Designing a minibinder against a Bacillales ParE-like toxin domain

The binder covered a surface of the target formed by part of a strand and the neighbouring helices, where aromatic side chains lay among lysines and arginines. The target was a ParE-like toxin domain from a type II toxin-antitoxin system of Bacillales, and the binder was a helical protein of 63 residues. All structures and binding outcomes here were predicted by computer, not measured in the laboratory.

Target sequence: MLRVDYLPPAEKYFKKLKDKQLKKKYFEAIREICSDPTVGDAKTGELAGIYSYDIYHQKTNYELAYRLTENDEGEIVVVMMAGTRENFYKELKRYMK

Starting binder sequence: QEEEEEELDYEGYTKKDVEEAVELFKEYKKSGGKDKGLLFRLKYILSDAFAYAKKKGLIDYDD

This is the structural model for those sequences.
Amino acid sequence: MLRVDYLPPAEKYFKKLKDKQLKKKYFEAIREICSDPTVGDAKTGELAGIYSYDIYHQKTNYELAYRLTENDEGEIVVVMMAGTRENFYKELKRYMK
Amino acid sequence: QEEEEEELDYEGYTKKDVEEAVELFKEYKKSGGKDKGLLFRLKYILSDAFAYAKKKGLIDYDD
């Protein structure tokens, strides 16, 4: 299982998240990603190098953006951002700049 | 024996969720407290299962 680190946008999102069912779905998504990081959708263009994982919950599509990086101990998963699909990629592009 | 699901029915958390919180905490301890991503996942994503495990004495962690 790969290690997981969290960037500030993702940390803020999860610290504020109150929906226990959605938290469980994000946990399960992160566990799956740590076992096989290719399960997400590889992005292209301005978002090249980033993956997204879609979560459908209560008629809303939520996203989890992550990438793979390497530290002194090997590959790790970096969770960059989480939230609803609306404005998600716009905010992600702004963060990457 | 049946699962004690009603004891662990904290809005969808199961016995397996609690067991995973315990296992993740063991991995955190084996890292010497260096795997801060594991601690974050426990505290903020698997938080209800982690809190339950602490209350039941399955995990010994002070904030």
């Amino acid at each position: 299982m790969l290690r997981v680190d969290y960037l500030p946008p993702a940390e803020k999102y999860f610290k504020k998240l109150k929906d226990k069912q959605l938290k469980k779905k994000y946990f399960e998504a992160i566990r799956e990603i740590c076992s096989d990081p290719t399960v997400g959708d590889a992005k292209t263009g301005e978002l090249a190098g980033i993956y997204s994982y879609d979560i459908y919950h209560q008629k809303t599509n939520y996203e989890l953006a992550y990438r793979l990086t390497e530290n002194d101990e090997g590959e790790i998963v970096v969770v960059m951002m989480a939230g609803t699909r609306e404005n998600f990629y716009k905010e992600l592009k702004r963060y990457m700049k | 024996q049946e699962e004690e699901e009603e004891e662990l029915d904290y809005e969808g958390y199961t016995k397996k969720d609690v067991e995973e919180a315990v296992e993740l905490f063991k991995e955190y301890k084996k890292s010497g407290g260096k795997d801060k991503g594991l601690l974050f996942r426990l505290k903020y994503i698997l938080s209800d299962a982690f809190a339950y495990a602490k209350k039941k004495g399955l995990i010994d962690y002070d904030d």

Each mutant carried one swap in the binder and was compared with the incumbent, the best design up to that point.

1. For this binder, methionine in place of Ile45 was predicted to be binding-neutral. In helix 3, isoleucine had rested against the target's Tyr6, Phe14 and Phe27. The longer, more flexible methionine kept these partners and also reached Tyr26 and Ile30, but the wider contact brought no advantage. Isoleucine stayed.

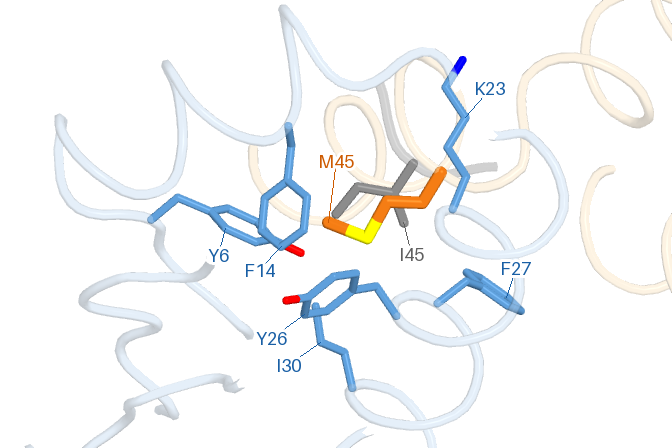
Methionine (orange) in place of Ile45 (gray), with target residues (blue) including Tyr6, Phe14, Tyr26, Phe27 and Ile30. Dashes in these pictures mark polar contacts in a single prediction; some don't hold up in repeat predictions, and the text doesn't count them.

2. With alanine in place of Tyr13, the mutant was predicted to rank below the incumbent as a binder. This loop tyrosine had only grazed the target's Lys20, Lys23 and Lys24, and alanine made no lasting contact. Such faint contacts did not readily explain the decline. Tyrosine was retained.

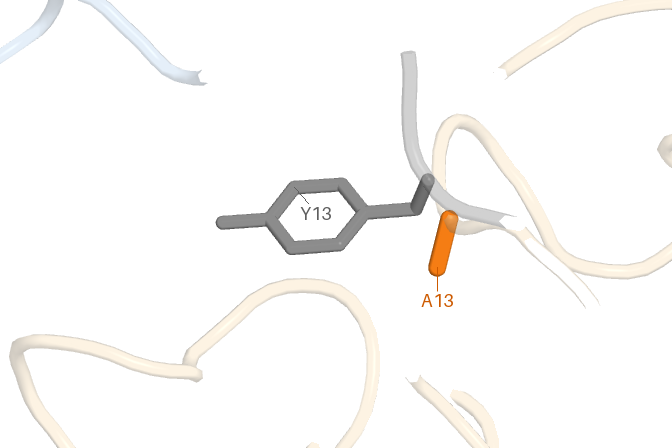
Alanine in place of Tyr13, with the old binder laid onto the new pose and no target residue near enough to draw.

3. With tryptophan in place of Phe40, modelled binding was severely compromised. Phenylalanine, in helix 3, had nestled among the target's Tyr6, Glu11, Phe14 and Lys15, whereas the mutant could not be placed reliably. The larger double ring probably did not fit this site, and the swap was discarded.

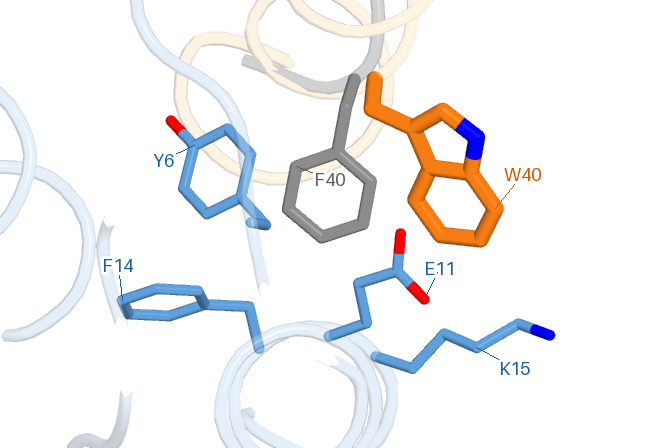
Tryptophan in place of Phe40, with the target's Tyr6, Glu11, Phe14 and Lys15.

4. Alanine in place of Ser47 was evaluated, and the prediction for binding was strongly unfavorable. The serine, also in helix 3, had formed a hydrogen bond with the target's Lys23. Alanine lacks the hydroxyl, and its removal left no dependable model of the complex, suggesting that this small polar contact mattered greatly. Serine stayed.

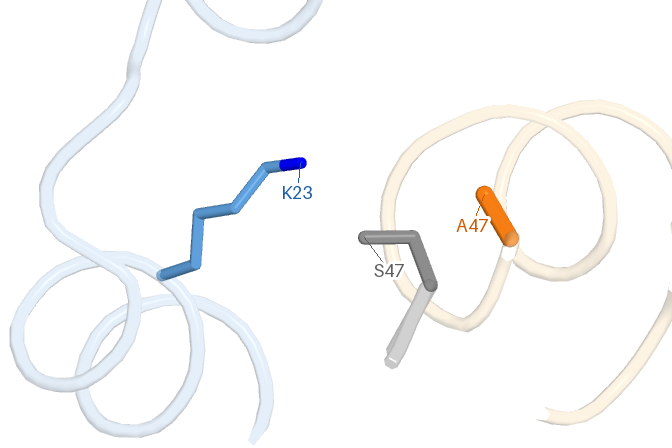
Alanine in place of Ser47, with the target's Lys23.

5. Glutamate in place of Asp48 was computed to be neutral for binding. From helix 3, aspartate had lain against the target's Lys20 and formed a salt bridge with it. The longer glutamate still touched Lys20 but paired with Lys23. Elsewhere, the binder's Lys16 and Asp17 approached like charges on the target's Arg31 and Glu28, respectively. Either acid seemed to suit the lysines, and the incumbent stood.

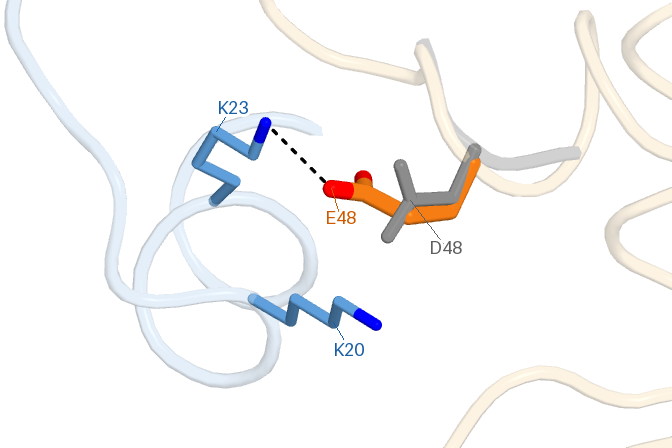
Glutamate in place of Asp48, with the target's Lys20 and Lys23.

6. Arginine in place of Asp35 put the mutant far below the incumbent in predicted binding. The loop aspartate had leaned on the target's Arg3 and formed a salt bridge with it. Reversing the charge presumably turned attraction into repulsion, and no trustworthy binding arrangement emerged. Aspartate was kept.

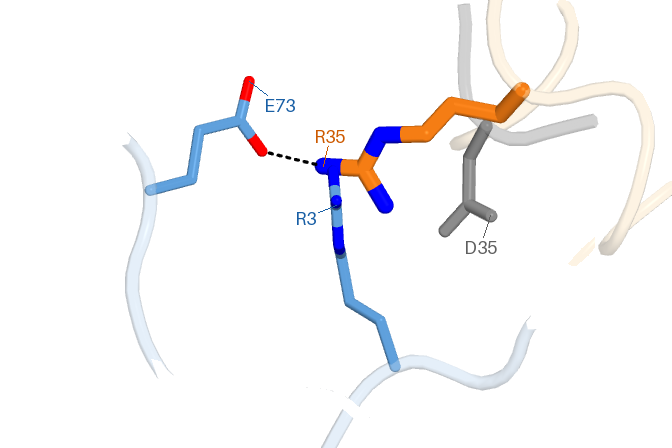
Arginine in place of Asp35, with the target's Arg3 and Glu73.

7. Phenylalanine in place of Leu46 improved the expected binding. Both side chains met the target's Phe27 from helix 3, but in the mutant the binder's neighbouring Ile45 also reached the target's Tyr26. The broader aromatic face may have seated the helix more snugly on this nonpolar patch. The mutant became the incumbent.

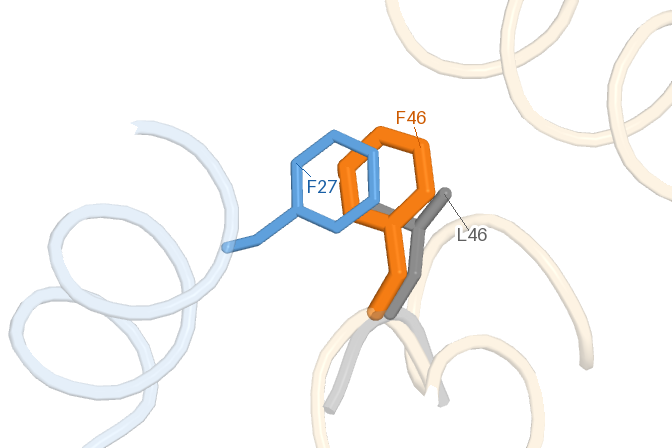
Phenylalanine in place of Leu46, with the target's Phe27.

8. For proline in place of Ser47, the computed verdict on binding was unfavorable. Proline merely brushed the target's Lys23, although the backbone of the binder's Tyr44 now formed a hydrogen bond with that lysine. This apparently could not make up for the missing hydroxyl, and proline may also have strained the helix. Serine remained.

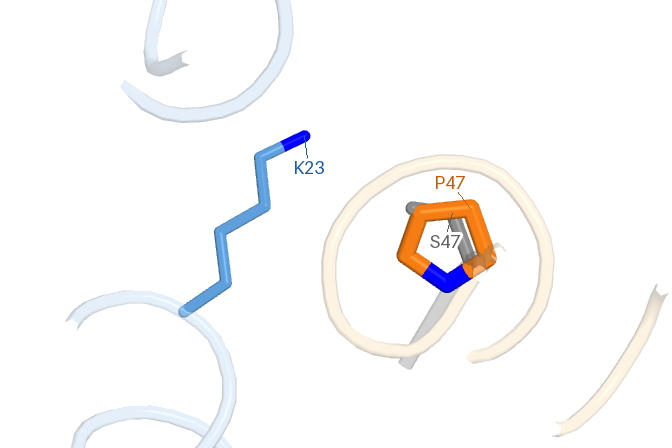
Proline in place of Ser47, with the target's Lys23.

9. Lysine in place of Tyr10 was predicted to help binding. Neither residue, in helix 1, had sustained contact with the target. However, the binder's Tyr13 now settled against the target's Lys20 and hydrogen-bonded to its backbone, so the benefit was probably indirect, through repositioning of the nearby loop. This mutant, carrying Lys10 and Phe46, became the incumbent.

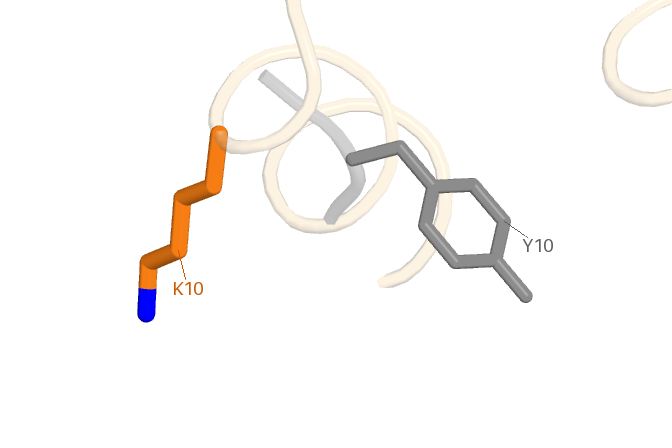
Lysine in place of Tyr10, with the old binder laid onto the new pose and no target residue within drawing range.

10. With alanine in place of the binder's Lys30, the mutant ranked alongside the incumbent in modelled binding. This helix 2 position engaged the target neither before nor after, so its charge appeared dispensable. The swap was not carried forward.

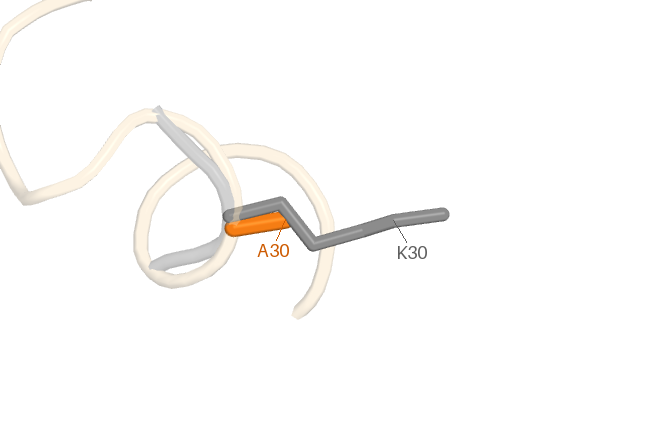
Alanine in place of the binder's Lys30, with no target residue close enough to show.

11. Proline in place of Ser47, now combined with Lys10, badly compromised predicted binding. Again the side-chain hydrogen bond to the target's Lys23 gave way to one from the binder's Tyr44 backbone. This time the binder's Tyr13 also lost its hold on the target's Lys20, and Gly12 its backbone hydrogen bond to Lys24. The binder's Glu20 gained contact with the target's Arg31, but Asp17 neared the like-charged Glu28. The disturbance seemed to spread well beyond the swap, which was rejected.

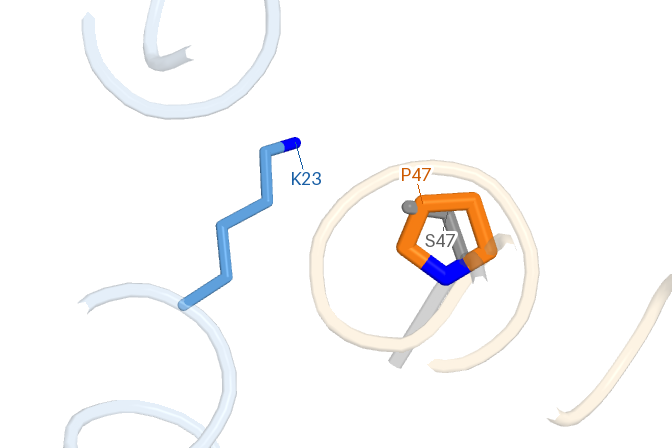
Proline in place of Ser47 in the Lys10 binder, with the target's Lys23.

12. Histidine in place of Phe40 was judged strongly unfavorable for predicted binding. The phenylalanine's fit among the target's Tyr6, Glu11, Phe14 and Lys15 was replaced by no credible arrangement at all. Since both this smaller, polar ring and the larger tryptophan had failed, the site seemed selective for size and nonpolar character. Phenylalanine stayed.

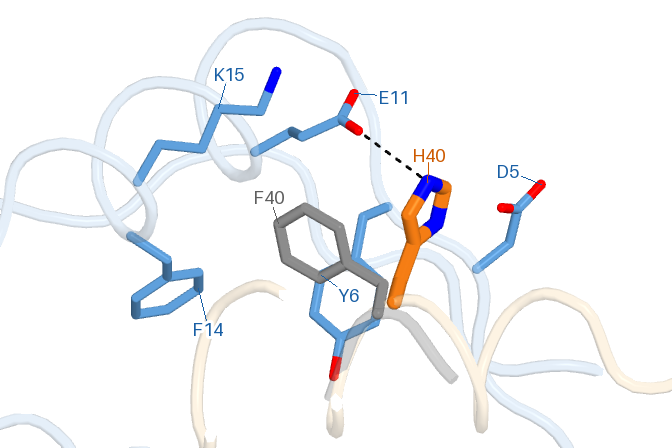
Histidine in place of Phe40, with the target's Asp5, Tyr6, Glu11, Phe14 and Lys15.

13. Arginine in place of the binder's Glu23 was expected to be binding-neutral. Neither side chain held a contact with the target from helix 2, which probably explained why a charge reversal was tolerated here. The binder's Asp48 gained a salt bridge with the target's Lys23, without evident benefit. The incumbent was unchanged.

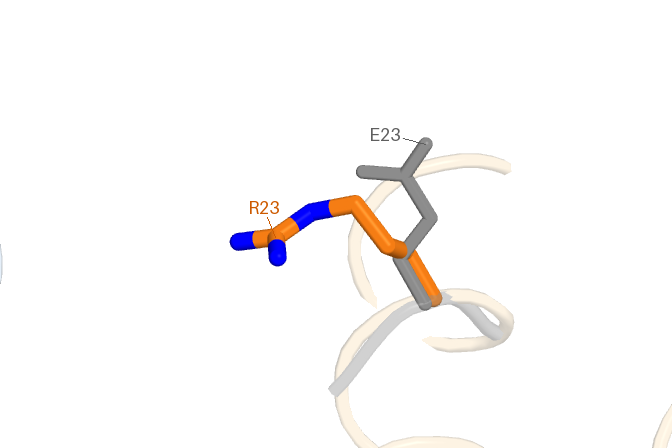
Arginine in place of the binder's Glu23, with no target residue near enough to appear.

14. With threonine in place of Arg41, the mutant rose above the incumbent in computed binding. The helix 3 arginine had lain across the target's Phe27 and Ile30. Threonine kept the Phe27 contact and hydrogen-bonded to Tyr6. The binder's Glu11 gained a backbone hydrogen bond to the target's Gln21, and Asp48 a salt bridge with Lys23, while Glu20 lost its bridge to Arg31. A short, uncharged side chain probably suited this aromatic patch with its basic surroundings. The mutant became the incumbent.

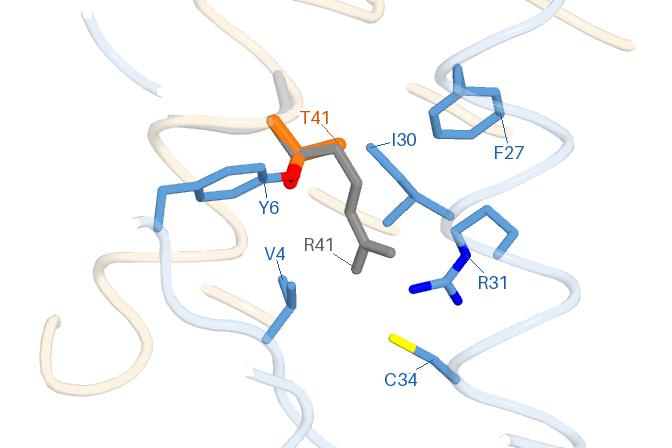
Threonine in place of Arg41, with target residues including Tyr6, Phe27, Ile30 and Arg31.

15. Phenylalanine in place of Tyr13 left modelled binding essentially untouched. Tyrosine had rested on the target's Lys20 and Lys24 and hydrogen-bonded to the Lys20 backbone, whereas phenylalanine only skimmed Lys24. The binder's Glu11 and Gly12 also lost their backbone hydrogen bonds to the target's Gln21 and Lys24. These bonds appeared expendable, but the swap offered no gain and was set aside.

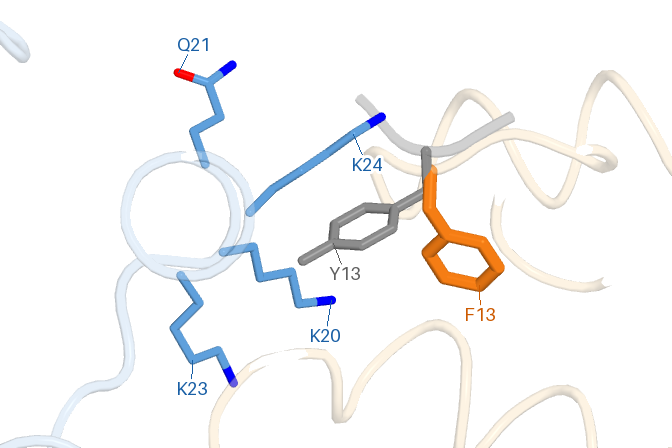
Phenylalanine in place of Tyr13, with the target's Lys20, Gln21, Lys23 and Lys24.

16. For aspartate in place of Tyr13, the predicted effect on binding was neutral. Aspartate scarcely reached the target's Lys24, the same hydrogen bonds disappeared, and the binder's Glu11 lost a salt bridge with the target's Lys20. Even the ring thus seemed unnecessary in this incumbent. The contacts did not reveal why alanine had fared worse in the starting design. Tyrosine was kept.

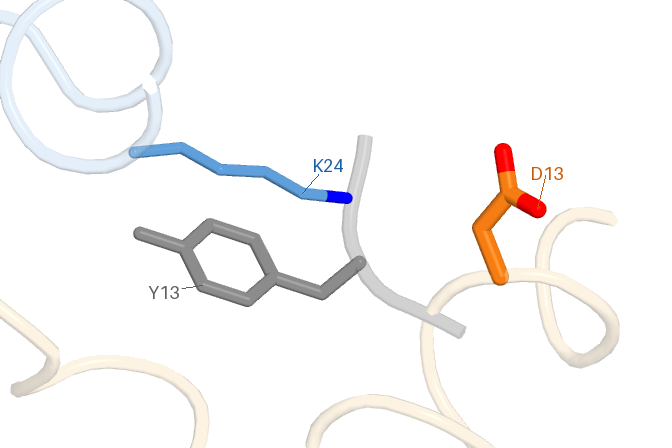
Aspartate in place of Tyr13, with the old binder laid onto the new pose and the target's Lys24 shown.

The best design overall was mutant 14, which combined Lys10, Thr41 and Phe46. Its predicted binding was far better than that of the starting design, and its interface was modelled with confidence.

Final binder sequence: QEEEEEELDKEGYTKKDVEEAVELFKEYKKSGGKDKGLLFTLKYIFSDAFAYAKKKGLIDYDD

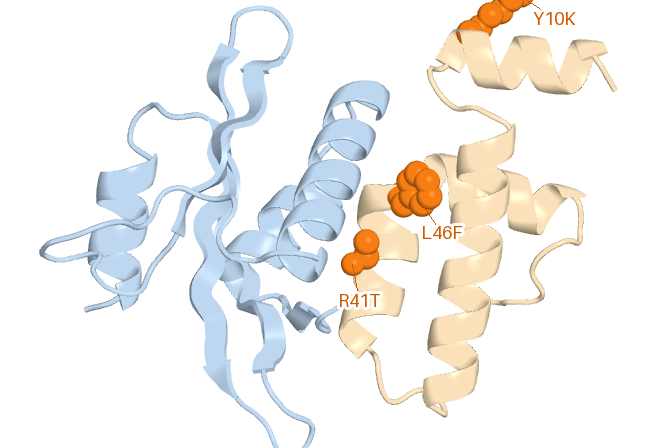
The final complex, with the target in pale blue, the binder in pale orange and the side chains that differ from the start as orange spheres.

For this target, the predictions favored a binder whose helix 3 covered the target's aromatic patch of Tyr6, Phe14, Tyr26 and Phe27. On the binder, they favored phenylalanine at positions 40 and 46, isoleucine or methionine at 45, and a short, polar threonine at 41. Around that core, they favored serine at 47 for the target's Lys23, aspartate at 35 for its Arg3, and either acid at 48 for its lysines. Lysine at binder position 10 appeared to help indirectly, while positions 23 and 30 tolerated the swaps tried. The modelling argued against tryptophan or histidine at 40, alanine or proline at 47, arginine at 35 and, at least in the starting design, alanine at 13.